Reading the interface between a minibinder and a phage protein

The target is a phage protein, or possibly one domain of it: MQFKEIENPRGTMIQIDGHPFVFAPLSLGAVEKLLPALQGFQPNDVGTVIDVAHKSLKRNYPEISRDDVADLIYMDQLEEVMGAVMAVSGLKNKEAQEGGSGE

The starting design is a minibinder of 77 residues: SEEEKEARHKAFDEMAEKKLQKQKKGLHKQSAIVDEQFKNGEISEKEYIKRKNKIKLLIVLKYFQSFLDIMEFRANN

Predicted structure:
Amino acid sequence: MQFKEIENPRGTMIQIDGHPFVFAPLSLGAVEKLLPALQGFQPNDVGTVIDVAHKSLKRNYPEISRDDVADLIYMDQLEEVMGAVMAVSGLKNKEAQEGGSGE
Amino acid sequence: SEEEKEARHKAFDEMAEKKLQKQKKGLHKQSAIVDEQFKNGEISEKEYIKRKNKIKLLIVLKYFQSFLDIMEFRANN
Repeated sequence: MQFKEIENPRGTMIQIDGHPFVFAPLSLGAVEKLLPALQGFQPNDVGTVIDVAHKSLKRNYPEISRDDVADLIYMDQLEEVMGAVMAVSGLKNKEAQEGGSGE
Repeated sequence: SEEEKEARHKAFDEMAEKKLQKQKKGLHKQSAIVDEQFKNGEISEKEYIKRKNKIKLLIVLKYFQSFLDIMEFRANN
């Protein structure tokens, strides 16, 4: 299954099942909506992980659904994916804080 | 000044990154212990998978906590 990618996707590329996916920085709006779930995260809450990944991927793959993302990401890749999303959204990079380049 | 603000943010980001790497190292060590317990027959395959998955999610928790700490610091400084 292949998802249509926007022109000039931004973020960090991760190979999943041999297919490249570019995980975009989270927008400030996405962070605001996720904030309660991030603050209350328990280490049995796979749903929040899927939500974070989906809000990232949707910026580069507008047609990707949450269910698509739930089927895409393996437990073995959680650290790589979440680490990449947090790093590219994050705060090692002032540009990510300035609204993540609303692209 | 803007330069002093940037320096504080950079210093905090570096400190937060060091904390995260230390926490991850501790969790990776726990993961290696679980590997040895399974290898030595001390836990079942079902228990092995359960413990490994929990550690993966604990690492995710540390990434979320680090991200939130940085955002809070920047909001207040």

The target's site combines hydrophobic helix residues, including Leu38, Met75, Leu78, Met82 and Met86, with the loop residues Phe41, Pro43 and Leu91 and the charged Asp76, Glu79 and Lys92. The binder lays its second helix along this surface, while its first helix adds polar contacts. All structures and binding effects here are computed, not measured.

The binder's Lys54, in the second helix, has no steady contact with the target. Would K54Y hurt how this binder sticks?

Prediction: No, it should help a great deal. Tyr54 rests against the target's Pro43, and aromatic rings often pair well with proline, which may explain the gain. The mutation is carried forward.

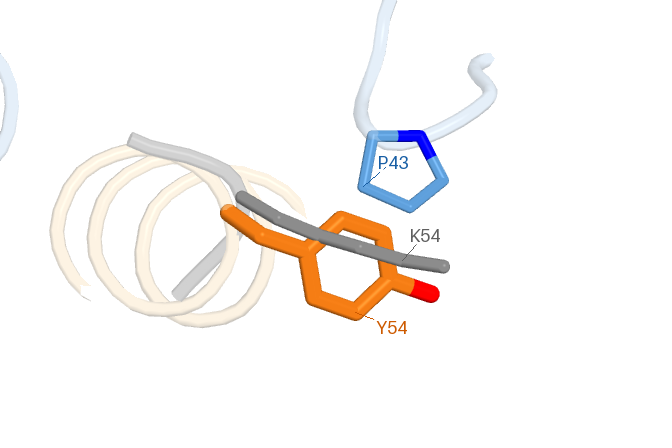
K54Y beside target Pro43, with the old side chain gray, the new one orange and target residues blue. These views use one predicted model apiece and draw its polar contacts as dashes; the text counts only contacts that most of the models share.

The binder's Val60, midway along the second helix, nestles against the target's Phe41, Leu78 and Met82. Would V60S disrupt binding?

Prediction: Yes, modelled binding is severely disrupted, and no reliable bound arrangement emerges. Serine is probably too small and polar for this greasy patch. Val60 stays.

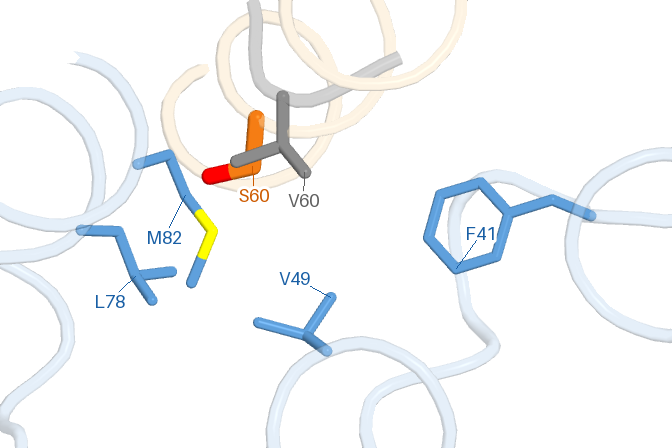
V60S with target Phe41, Val49, Leu78 and Met82.

Next door, the binder's Ile59 lies against the target's Glu79. How would you describe the impact of I59R on binding?

Prediction: Strongly negative, most likely. Arginine might seem a natural partner for glutamate, but the complex can no longer be modelled with confidence. The compact nonpolar shape of isoleucine may matter more than a matching charge, and Ile59 is kept.

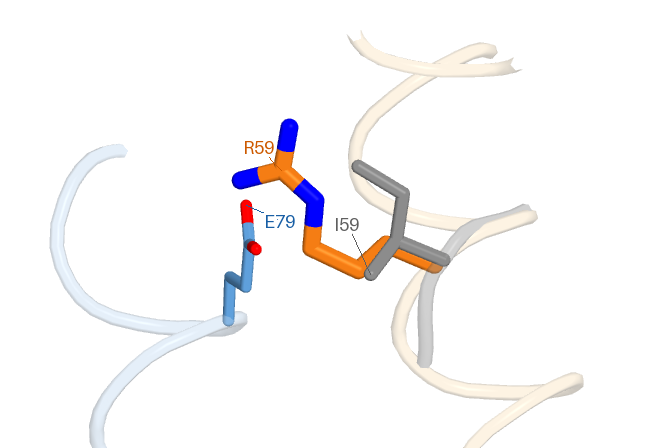
I59R laid onto the earlier design's pose, beside target Glu79.

In the binder's first helix, Gln21 makes no lasting target contact. If you introduce Q21E, does binding go down?

Prediction: No, it is expected to hold steady. Glu21 finds no consistent partner either, which likely makes the added charge unimportant. The mutation is not adopted.

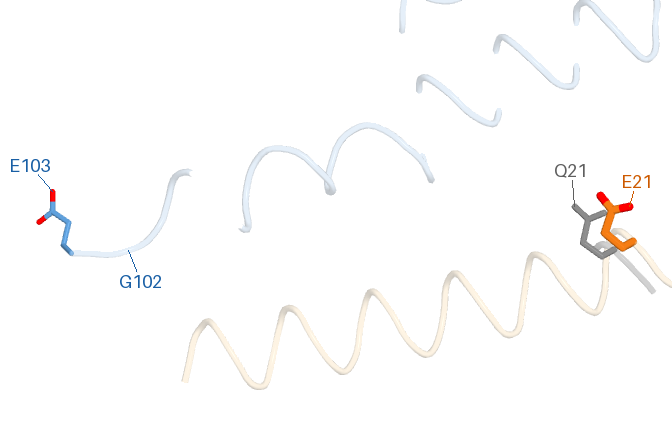
Q21E with target Gly102 and Glu103.

Further along that helix, His28 touches and hydrogen-bonds to the target's Glu79. Would H28K weaken the binder's hold?

Prediction: No, it should have no real effect. Lys28 forms a salt bridge with the same glutamate, apparently an even trade of polar interactions. His28 remains.

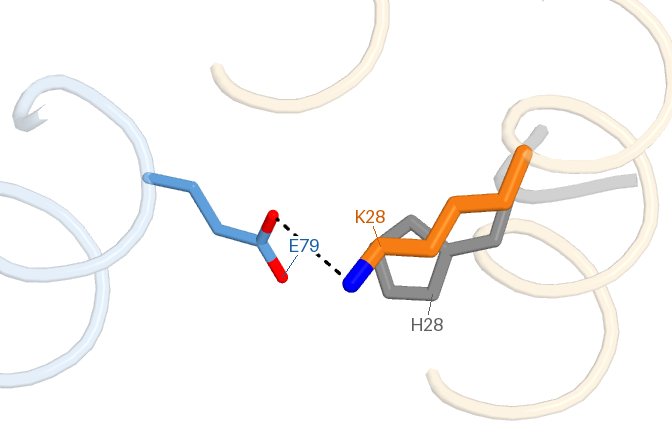
H28K beside target Glu79.

His9, early in the binder's first helix, does not regularly meet the target. Would H9R disrupt binding?

Prediction: No, computed binding looks undisturbed. Arg9 also lacks a steady contact, suggesting that the position lies outside the interface. The variant is set aside.

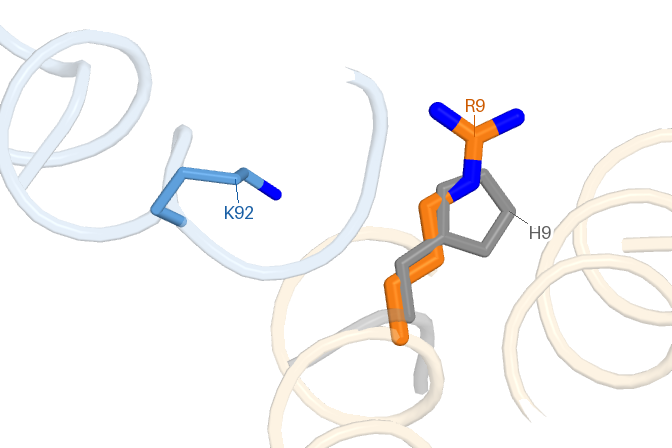
H9R with target Lys92.

Back in the second helix, the binder's Tyr63 sits over the target's Gly83. What impact would you expect from Y63I?

Prediction: A large gain in modelled binding. Ile63 still covers that glycine and also reaches the target's Glu79, Met82 and Met86, while the binder's Lys24 settles against Glu79. The smaller, branched side chain seems to fit this target helix more closely. Y63I joins K54Y in the best design so far.

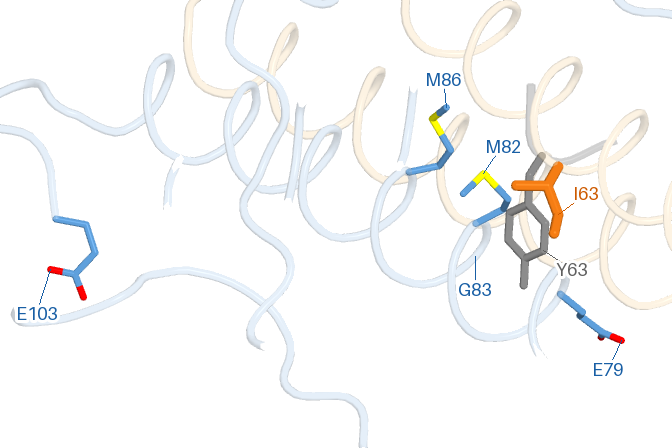
Y63I with target Glu79, Met82, Gly83 and Met86.

A turn further on, the binder's Phe67 touches the target's Val31, Met86 and Ser89. If you make F67Y, does binding drop?

Prediction: No, it should stay about level. Tyr67 keeps the target's Met86 and Ser89 and exchanges Val31 for Leu38, so there appears to be room for a hydroxyl but little use for it. The mutation is not kept.

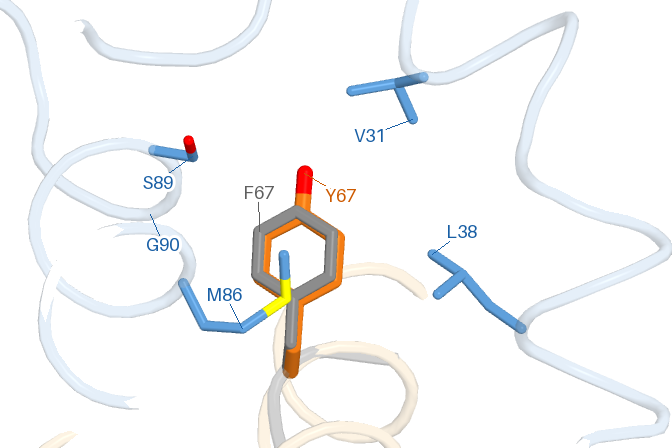
F67Y with target Val31, Leu38, Met86 and Ser89.

Lys24, in the binder's first helix, leans on the target's Glu79 and forms a salt bridge with it. Would K24N hurt binding?

Prediction: Yes, it is predicted to hurt badly. Asn24 only grazes the glutamate, the binder shifts, and its Leu57 loses the target's Val46. Short, neutral asparagine probably cannot replace a charge pair that helps position the binder. Lys24 stays.

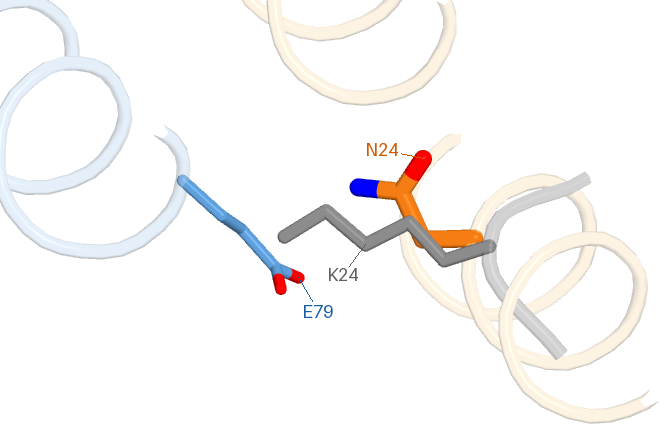
K24N beside target Glu79.

In the second helix, the binder's Lys56 touches the target's Met75 and forms a salt bridge with its Asp76, while the binder's Phe67 meets target Val31, Met86 and Ser89. Would K56Y and F67A together disrupt binding?

Prediction: No, the pair enhances predicted binding. Tyr56 lies against target Met75 and Asp76 without the salt bridge, and Ala67 retains only target Met86. Elsewhere, the binder's Glu17 gains a salt bridge to the target's Lys92 and contact with its Asn93. A better seating against that loop may be responsible, but neither mutation can be credited alone. Both are carried forward.

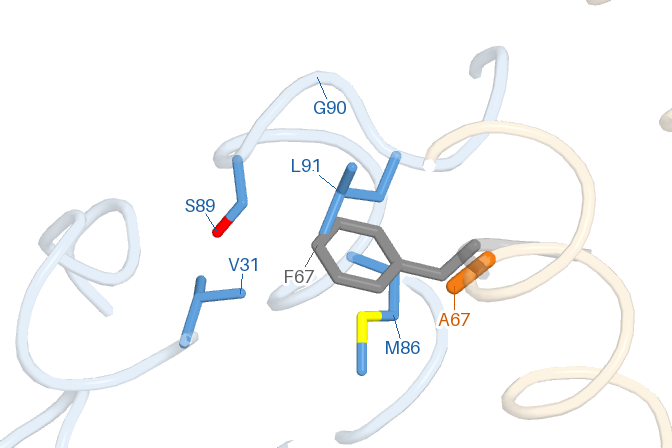
F67A with target Val31, Met86, Ser89, Gly90 and Leu91.

Toward the end of the second helix, the binder's Met71 contacts the target's Leu35 and Leu91. How would you describe the impact of M71K?

Prediction: Negative, most likely. Lys71 reaches both leucines, but a charge presumably suits them less well than methionine does. Other contacts rearrange, and the binder's Lys24 loses a salt bridge to target Glu95. Met71 is retained.

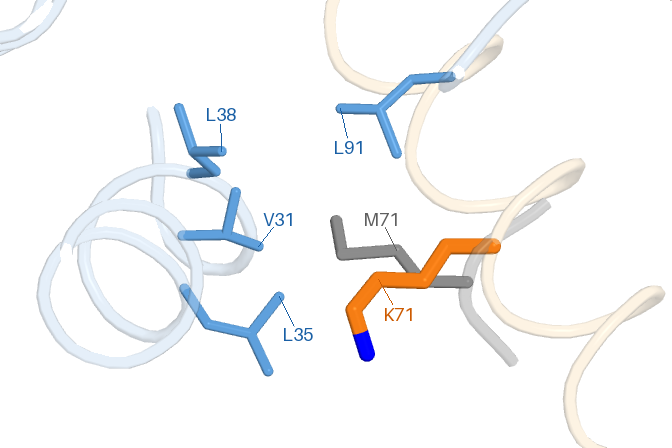
M71K with target Val31, Leu35, Leu38 and Leu91.

The binder's Leu57, also in the second helix, spans the target's Pro43, Val46 and Met75. If you introduce L57V, does binding go down?

Prediction: Yes, it is expected to drop. Val57 touches target Phe41 and Pro43 but gives up Val46 and Met75. Valine is still hydrophobic, so its shorter reach is the likely problem. Leu57 stays.

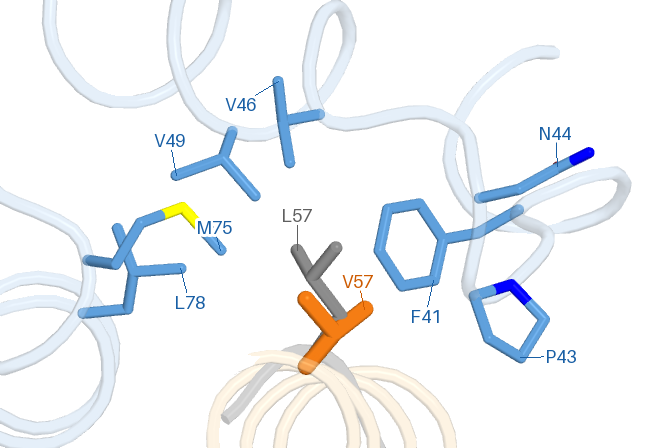
L57V with target Phe41, Pro43, Val46 and Met75 among the surrounding residues.

The binder's Gln21 now brushes the target's Lys92 and Glu95, and on the other binder helix Ala67 touches target Met86. Would Q21I with A67S hurt how the binder sticks?

Prediction: No, little net effect is expected. Ile21 meets target Glu95 and Ala96, while Ser67 keeps target Met86 and hydrogen-bonds to the backbone of target Leu91. However, the binder's Phe64 and Ile70 lose the target's Val52 and Leu91, respectively. Gains and losses may cancel, and neither mutation is kept.

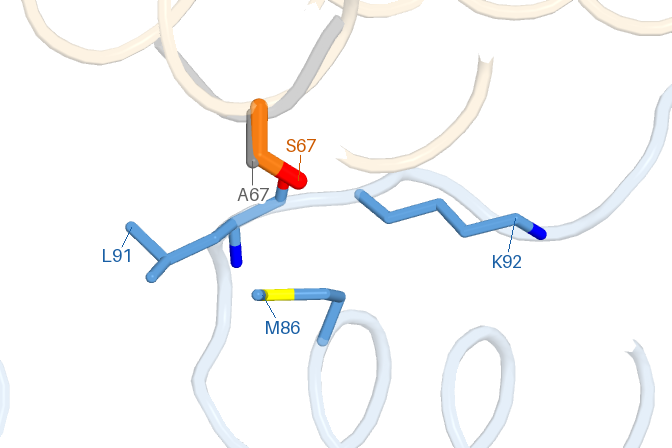
A67S with target Met86, Leu91 and Lys92.

Asn53, early in the binder's second helix, rests on the target's Met75. Would N53D disrupt binding?

Prediction: No, modelled binding looks much the same. Asp53 preserves the contact, perhaps because it is nearly identical in shape. The best design so far keeps Asn53.

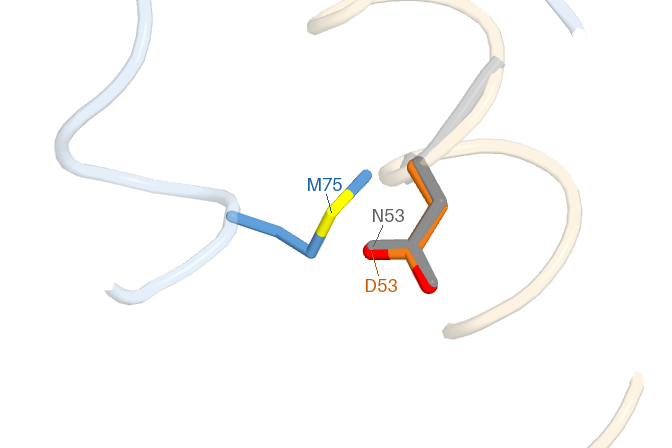
N53D beside target Met75.

One turn away, the binder's Tyr56 covers the target's Met75 and Asp76. What would Y56Q do to binding?

Prediction: The expected impact is negligible. Gln56 loses target Met75 but keeps Asp76 and hydrogen-bonds to the target backbone at Leu78 and Glu79. Those bonds may compensate for the ring, which suggests that an aromatic residue is optional here. Tyr56 remains.

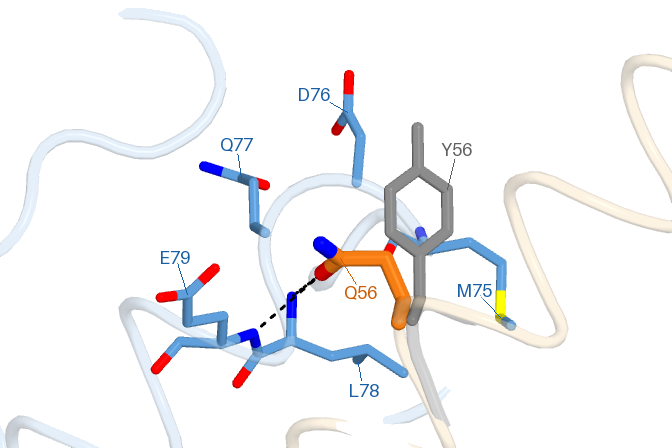
Y56Q with target Met75, Asp76, Gln77, Leu78 and Glu79.

The binder's Leu68 extends from the second helix to the target's Leu38 and Gln39. If you make L68S, does binding fall?

Prediction: Yes, computed binding falls sharply, and the binder cannot be placed reliably on the target. Serine probably removes nonpolar surface needed to secure this end of the helix. Leu68 stays.

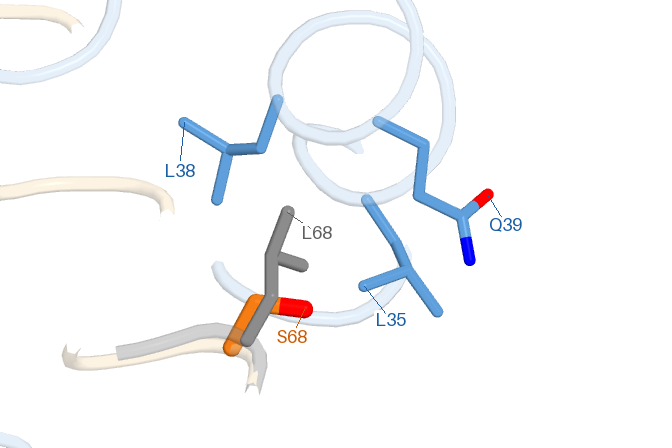
L68S laid onto the earlier design's pose, with target Leu35, Leu38 and Gln39.

The best design overall carries K54Y, K56Y, Y63I and F67A, and is predicted to bind far better than the start, with a confidently modelled interface: SEEEKEARHKAFDEMAEKKLQKQKKGLHKQSAIVDEQFKNGEISEKEYIKRKNYIYLLIVLKIFQSALDIMEFRANN

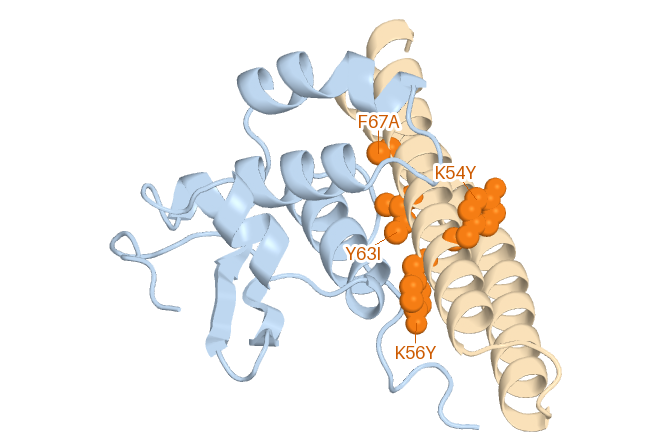
The whole final complex, with the target pale blue, the binder pale orange and side chains that differ from the start shown as orange spheres.

Against this target, the predictions favor a binder helix with a well-fitted hydrophobic face. On the binder, that means valine at 60 for the target's Phe41, Leu78 and Met82, isoleucines at 59 and 63 along the target helix bearing Glu79, leucine's reach at 57, and nonpolar side chains at 68 and 71. They also favor tyrosine at binder position 54 against target Pro43, and a long, positive side chain at binder position 24 for target Glu79. The binder's Phe64 makes broad hydrophobic contact, though no variant tests it.

Binder positions 9, 21, 28, 53, 56 and 67 appear more forgiving of the substitutions tried. The predictions argue against serine at 60 or 68, positive charge at 59 or 71, shortening the side chain at 57, and giving up the salt bridge from 24.